Side-chain replacements in a nanobody designed against a SpoVT-AbrB domain-containing protein

Target, a SpoVT-AbrB domain-containing protein from Bacteroidota: MKIRIKGNSLRYRLTKSDVAKLGSEGFLEERSGFVGKTLVYAIETINGDVLSADYIGDRIVLSIPKTMVDELNNTERVGFNDLNGPVSLLIEKDFTCLDNVEEDQSDNFPNPSLNK

Starting nanobody: QVQLVESGGGLVQPGGSLRLSCAASGFSIDDDLVDYLGWFRQAPGQGLEAVAAIDGFDDDTYYADSVKGRFTISRDNSKNTLYLQMNSLRAEDTAVYYCAARLLTDDNTYGLYDYWGQGTLVTVSS

The predicted pose of the binder on its target:
């Protein structure tokens, strides 16, 4: 799972295993260990219909409707956004971009543009 | 309306250089909604090949093995233009080159590059 913060914008990128785990377990988290502090960035499923995010203590949490998670798991949908909240939110699948990249992309989604 | 327009194609000798330009309108190439900016090519009788990309997530660049070390993708935000610098050109690089963008808009829901240029022909021939 990857997170990007750029100004007032929060963006998550999920691999195949990430989307599957989110669908089956209803949450994901990753940790960055700083001296004396651990930053947690997480995703949780909710029963609502609105994408939202919060920053409480050392935790950044994106809340995503279960219906959106199901769509990510069951379709070729790229992702979702919500640009109307206090922070701009983007969540997307992590697709393969090109052949023979230095990054391990074996758990990435196949790029639909390369197959069509 | 989003539009991509390629230019800079032409005839070049093997070992030569060429710079392709892709002028974007209707969106900013540095927008937060940009997922990928890329160059694709199609040689005669061949399928579409991804050549190079900029990842809008982290600004990392990616290249096909066939062009690594020879081609450089870049952008100039002040001109809203994507570039492909092609050096040490080979006959195998002869193709129509397309620029493309994937945007994370509410309208882009299903995994395709949303916007494509018309293409520019590059011919590498002695």
């Amino acid at each position: 799972m990857k997170i990007r913060i750029k100004g007032n914008s929060l963006r998550y990128r999920l691999t195949k295993s990430d989307v599957a785990k989110l669908g089956s377990e209803g949450f994901l988290e990753e940790r960055s260990g700083f001296v004396g502090k651990t930053l947690v960035y997480a995703i949780e499923t909710i029963n609502g219909d609105v994408l939202s995010a919060d920053y409480i203590g050392d935790r950044i949490v994106l809340s995503i409707p279960k219906t959106m998670v199901d769509e990510l798991n069951n379709t070729e949908r790229v992702g979702f956004n919500d640009l109307n909240g206090p922070v701009s939110l983007l969540i997307e699948k992590d697709f393969t971009c090109l052949d023979n990249v230095e990054e391990d992309q074996s758990d990435n989604f196949p790029n639909p543009s390369l197959n069509k | 309306q989003v539009q991509l327009v390629e230019s800079g194609g032409g005839l070049v000798q093997p070992g030569g250089s060429l710079r392709l330009s892709c002028a974007a309108s209707g969106f900013s190439i540095d927008d937060d909604l940009v997922d990928y900016l890329g160059w694709f090519r199609q040689a005669p009788g061949q399928g579409l090949e991804a050549v190079a990309a900029i990842d809008g997530f982290d600004d990392d660049t990616y290249y096909a093995d066939s062009v690594k070390g020879r081609f450089t993708i870049s952008r100039d935000n002040s001109k809203n233009t994507l570039y492909l610098q092609m050096n040490s050109l080979r006959a195998e690089d002869t193709a129509v080159y397309y620029c493309a963008a994937r945007l994370l808009t509410d309208d882009n829901t299903y995994g395709l590059y949303d916007y494509w240029g018309q293409g520019t022909l590059v011919t590498v021939s002695s």

The site spans target strands bearing basic residues (Arg4, Lys6, Arg11, Arg13), Leu90 and Glu92, together with neighbouring loops. Numbering is sequential along each chain rather than by an antibody scheme. All structures are computed, and every statement about binding is a prediction from a modelled interface, not a measurement.

The first variant, Y36S with L104R, is far less likely to bind than the starting design, by the model. Originally, binder Tyr36 rests on target Cys97, while binder Leu104 lies against target Leu90 and Glu92. The variant cannot be placed reliably, but serine plausibly gives up packing, and arginine brings charge to a partly nonpolar patch.

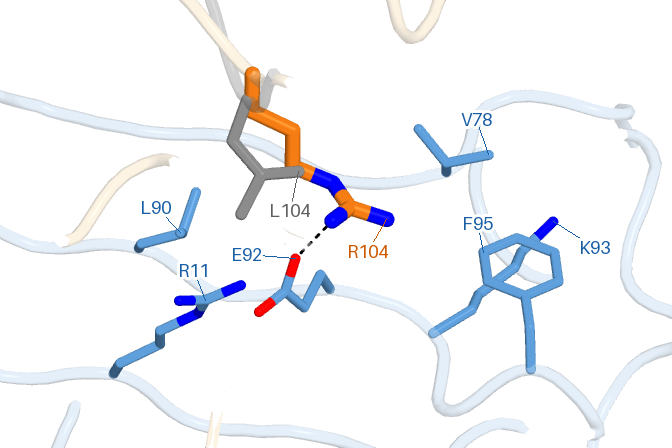
L104R near target Arg11, Leu90 and Glu92, with the old side chain gray, the new one orange and target residues blue. Each close-up shows one of several predicted models, with close polar atoms joined by dashes; the text goes by what most predictions agree on, which may be fewer bonds.

Combining L112V and Y113P is expected to give a weaker binder than the starting design. Binder Leu112 initially touches target Pro112, and binder Tyr113 has a backbone hydrogen bond with target Ser113. No dependable pose emerges; valine's shorter reach or proline's constrained backbone could be responsible.

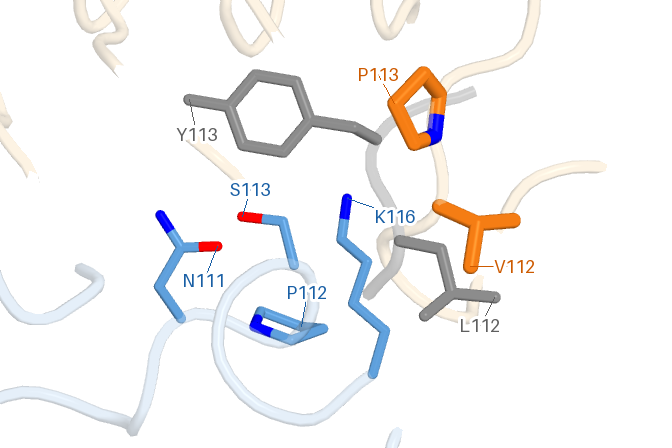
L112V and Y113P near target Asn111, Pro112 and Ser113.

Y36S alone makes the starting design less likely to bind, by the model. The pose is uncertain, though serine probably cannot replace the ring against target Cys97. The setback is smaller than in the first variant, suggesting that L104R does harm of its own.

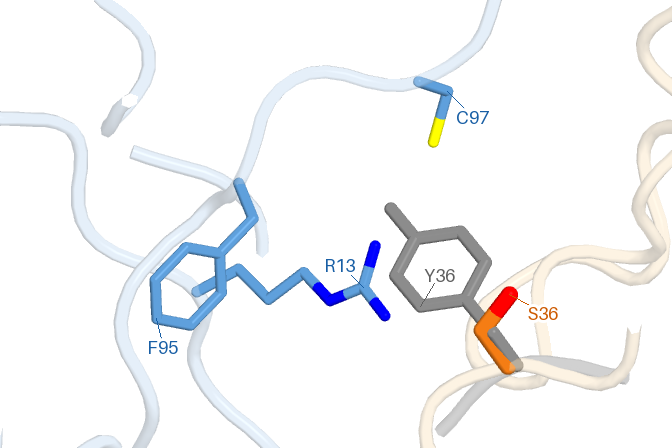
Y36S near target Arg13, Phe95 and Cys97.

With Y36S and T109G together, a weaker binder than the starting design is again expected. Glycine removes the side chain of binder Thr109, a neighbour of target Arg77. With no trustworthy pose and an outcome resembling that of Y36S alone, its separate effect is unclear.

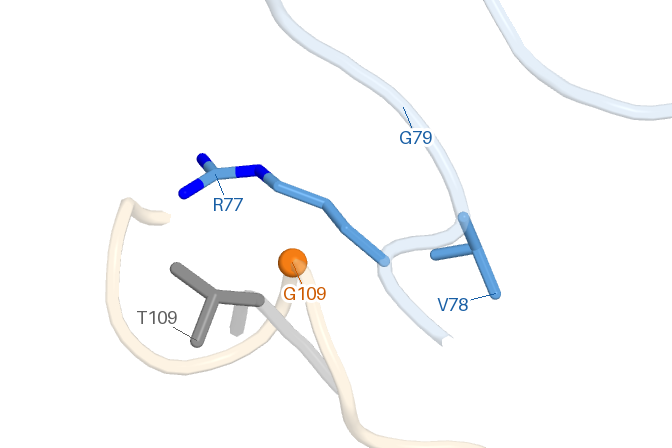
T109G near target Arg77, Val78 and Gly79.

The variant carrying D32F and D35Y is more likely to bind, by the model, and becomes the best design so far. Binder Asp32 gives up salt bridges to target Arg4 and Lys6, and the phenylalanine instead lies against target Ser9, Arg11, Leu83, Ser88, Leu89 and Leu90, keeping a backbone hydrogen bond with Arg11. Binder Asp35 pairs with target Arg11 and Arg13 but sits near the like charge of Glu92. The tyrosine replacing it packs against target Arg13, Glu92 and Phe95 and hydrogen-bonds to the backbone of Lys93 and Phe95. Aromatic packing and relief of repulsion appear to outweigh the lost salt bridges, although neither replacement can be credited alone.

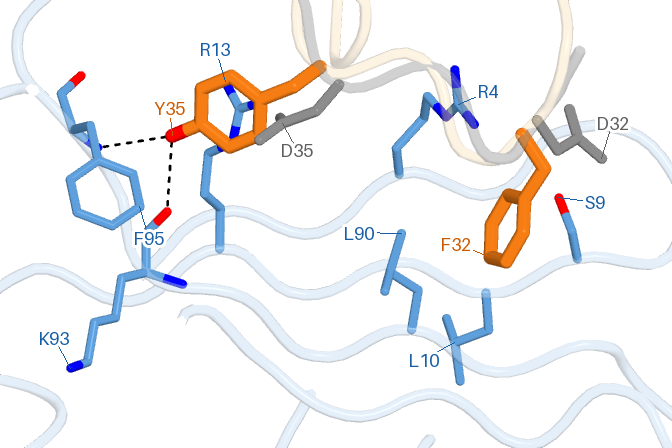
D32F and D35Y near target Arg4, Ser9, Arg13, Leu90 and Phe95.

Applying F32D and Y35H to this design is expected to yield a much weaker binder. The model finds no convincing pose. Aspartate presumably forfeits the packing against the target leucines, and histidine may not reach the backbone groups that tyrosine does.

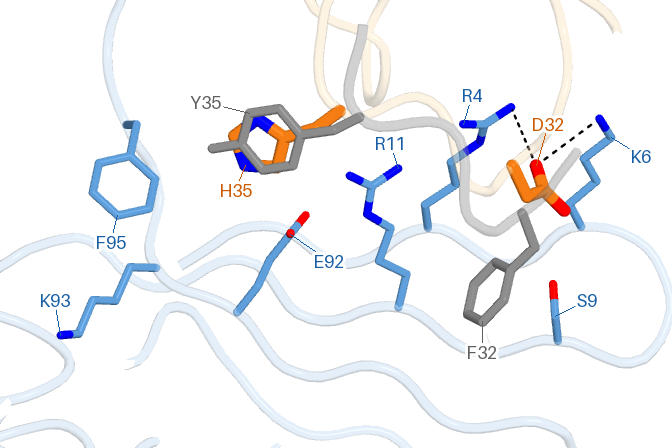
F32D and Y35H near target Arg4, Lys6, Arg11, Glu92 and Phe95.

F57D leaves the nanobody far less likely to bind, by the model. Binder Phe57, in CDR2, covers target Lys2, Ile3, Arg4, Arg11 and Arg13. An acid might seem suited to such basic surroundings, yet the variant has no reliable placement. Lysine and arginine also offer long aliphatic stems and cation–π interactions, which probably suit a ring better here.

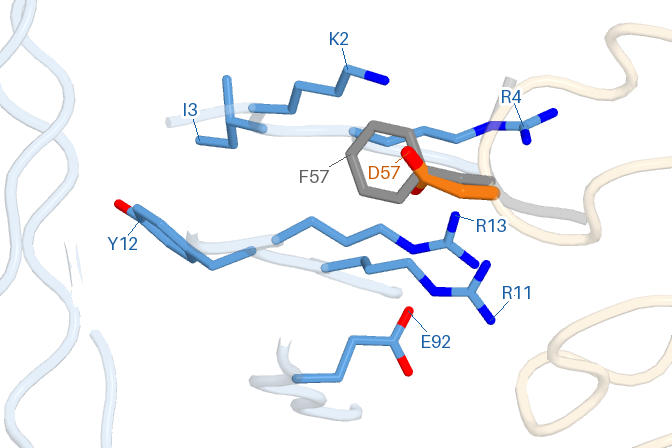
F57D near target Lys2, Ile3, Arg4, Arg11 and Arg13.

Y36R with L104I is expected to make a stronger binder, and both replacements are carried forward. Binder Tyr36 by now only grazes target Leu114, whereas arginine reaches target Cys97 and hydrogen-bonds to the Phe95 backbone, despite the nearby positive charge of Arg13. At binder position 104, isoleucine keeps leucine's contacts with target Val78 and Leu90 and adds Gly79, Phe80, Glu92 and a backbone hydrogen bond with Asn81. The pose also shifts, so the gain may reflect either replacement or the overall fit.

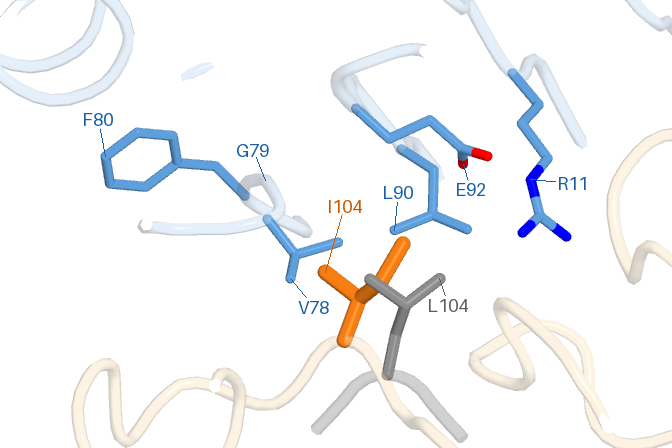
L104I near target Val78, Gly79, Phe80, Leu90 and Glu92.

The pair F32E and Y113F is, by the model, far less likely to bind than the best design so far. No credible pose is available to explain this. Because binder Tyr113 has no steady target contact at this stage, the likelier cause is the charge that replaces the binder Phe32 ring beside the target leucines.

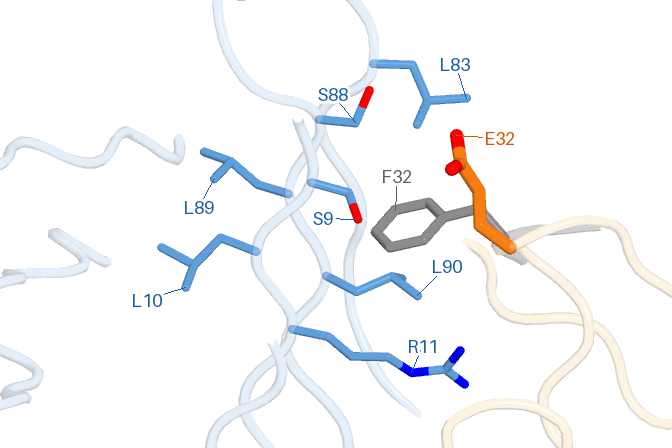
F32E, laid onto the earlier design's pose, near target Ser9, Arg11, Leu83, Leu89 and Leu90.

R102T gives what is expected to be a stronger binder, which becomes the best design so far. Both the arginine and the threonine touch target Val78, so their own contacts do not explain the gain. Binder Leu112 newly meets target Val78 and Phe95, suggesting that a smaller, neutral residue lets CDR3 settle closer.

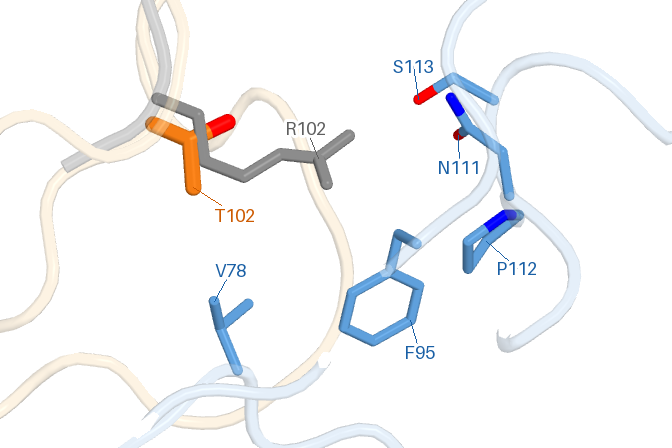
R102T near target Val78, Phe95 and Pro112.

Introducing F32E and Y35D makes this design far less likely to bind, by the model. Both CDR1 rings are removed, including that of binder Tyr35, which now also touches target Val78. The resulting pose is unresolved, but the outcome again suggests that acids are poor substitutes for this packing.

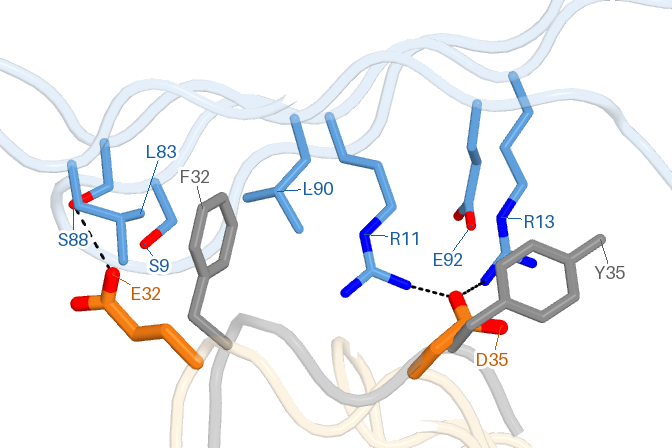
F32E and Y35D near target Arg11, Arg13, Leu83, Leu90 and Glu92.

The variant with R36L and T109W is expected to be a much weaker binder. Binder Arg36 hydrogen-bonds to the backbone of target Phe95 and Thr96 and rests on Cys97; leucine has no side-chain donors and only brushes target Asn111 and Leu114. Tryptophan makes fuller contact with target Arg77 than threonine does, while binder Val34 loses its backbone hydrogen bond with target Arg11. Loosening of CDR1 is a plausible cause, though either replacement could contribute.

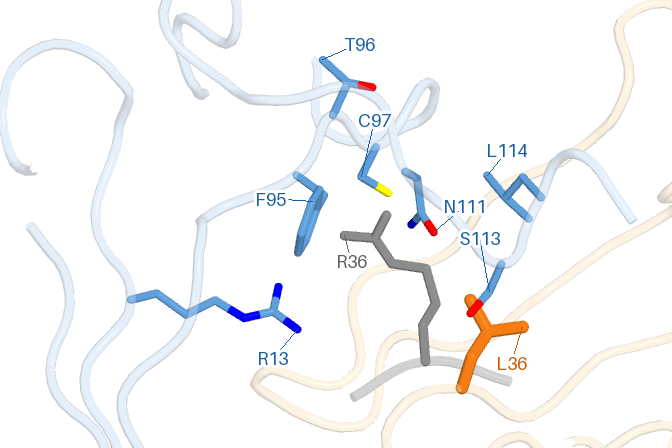
R36L near target Phe95, Thr96, Cys97, Asn111 and Leu114.

With L112Y and Y113L, binding is less likely, by the model. At binder position 112, tyrosine retains target Val78 and Pro112 but loses Phe95 and Asn111, and binder Leu113 finds no lasting partner. Binder Ile104 also leaves target Gly79 and Phe80. New hydrogen bonds elsewhere in CDR3 apparently do not make up for the lost packing.

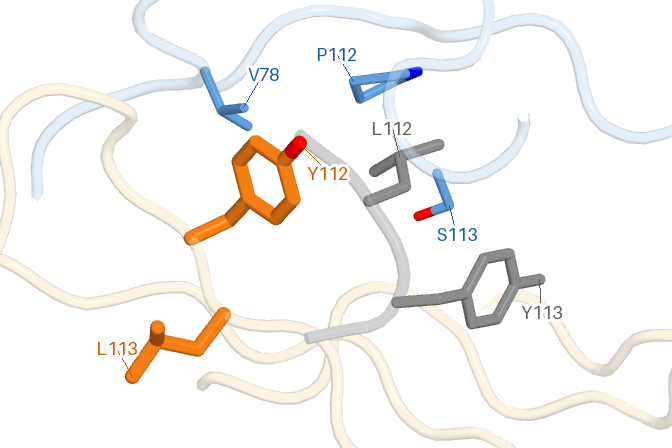
L112Y and Y113L near target Val78, Pro112 and Ser113, with the old binder laid onto the new pose.

Y110R is expected to produce a weaker binder. Binder Tyr110 hydrogen-bonds to target Glu71 and lies along Thr75, Glu76 and Arg77. Arginine gains a salt bridge to target Glu71, but loses Thr75 and Glu76 and places its charge beside Arg77. Binder Leu33 also parts from target Asn81, Leu83 and Leu90. These costs seem to exceed the value of the new ion pair.

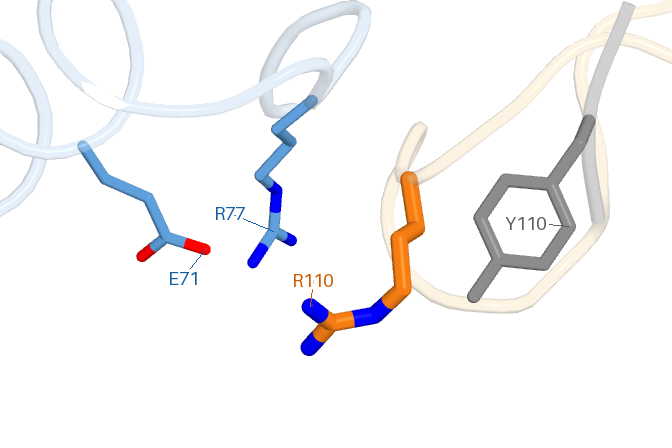
Y110R near target Glu71 and Arg77, with the old binder laid onto the new pose.

The Y35V variant is far less likely to bind, by the model. Valine keeps only target Val78, losing the packing against Arg13, Glu92 and Phe95 and the hydrogen bonds to the Lys93 and Phe95 backbone. This single replacement suggests that hydrophobicity is not enough, and that tyrosine's reach, ring or hydroxyl matters.

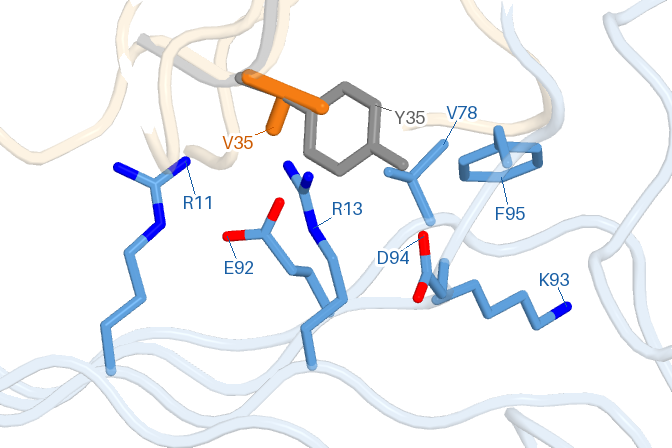
Y35V near target Arg13, Val78, Glu92, Lys93 and Phe95.

The best design overall carries D32F, D35Y, Y36R, R102T and L104I. It has a confidently modelled interface and is expected to be a much stronger binder than the starting nanobody.

Final sequence: QVQLVESGGGLVQPGGSLRLSCAASGFSIDDFLVYRLGWFRQAPGQGLEAVAAIDGFDDDTYYADSVKGRFTISRDNSKNTLYLQMNSLRAEDTAVYYCAATLITDDNTYGLYDYWGQGTLVTVSS

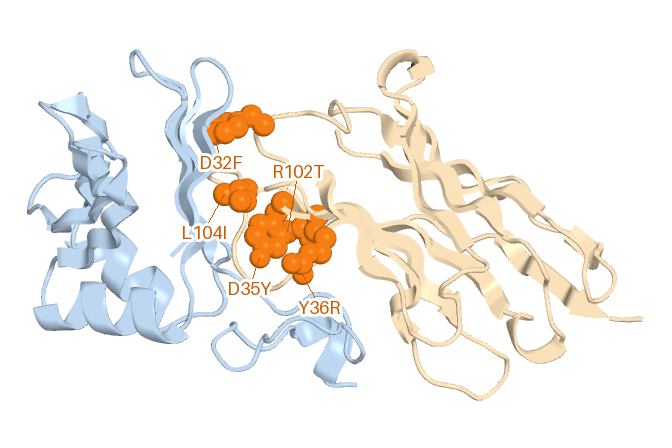
The final complex, with the target pale blue, the binder pale orange and side chains that differ from the start as orange spheres.

The predictions favor aromatic side chains across this target's strands, despite their positive charge: binder Phe32 beside the target leucines, binder Phe57 among the basic side chains, and binder Tyr35 where it can both pack and bond to target backbone. They also favor a long hydrogen-bond donor at binder position 36 together with a branched nonpolar residue at 104. Elsewhere in CDR3, the preferred residues are a small threonine at 102, tyrosine at 110 and leucine at 112. A salt bridge from binder Asp55 to target Arg13 persists, though its contribution is untested. The predictions disfavor acids in place of the rings, smaller side chains at binder positions 35 and 36, and arginine at 102, 110 and probably 104.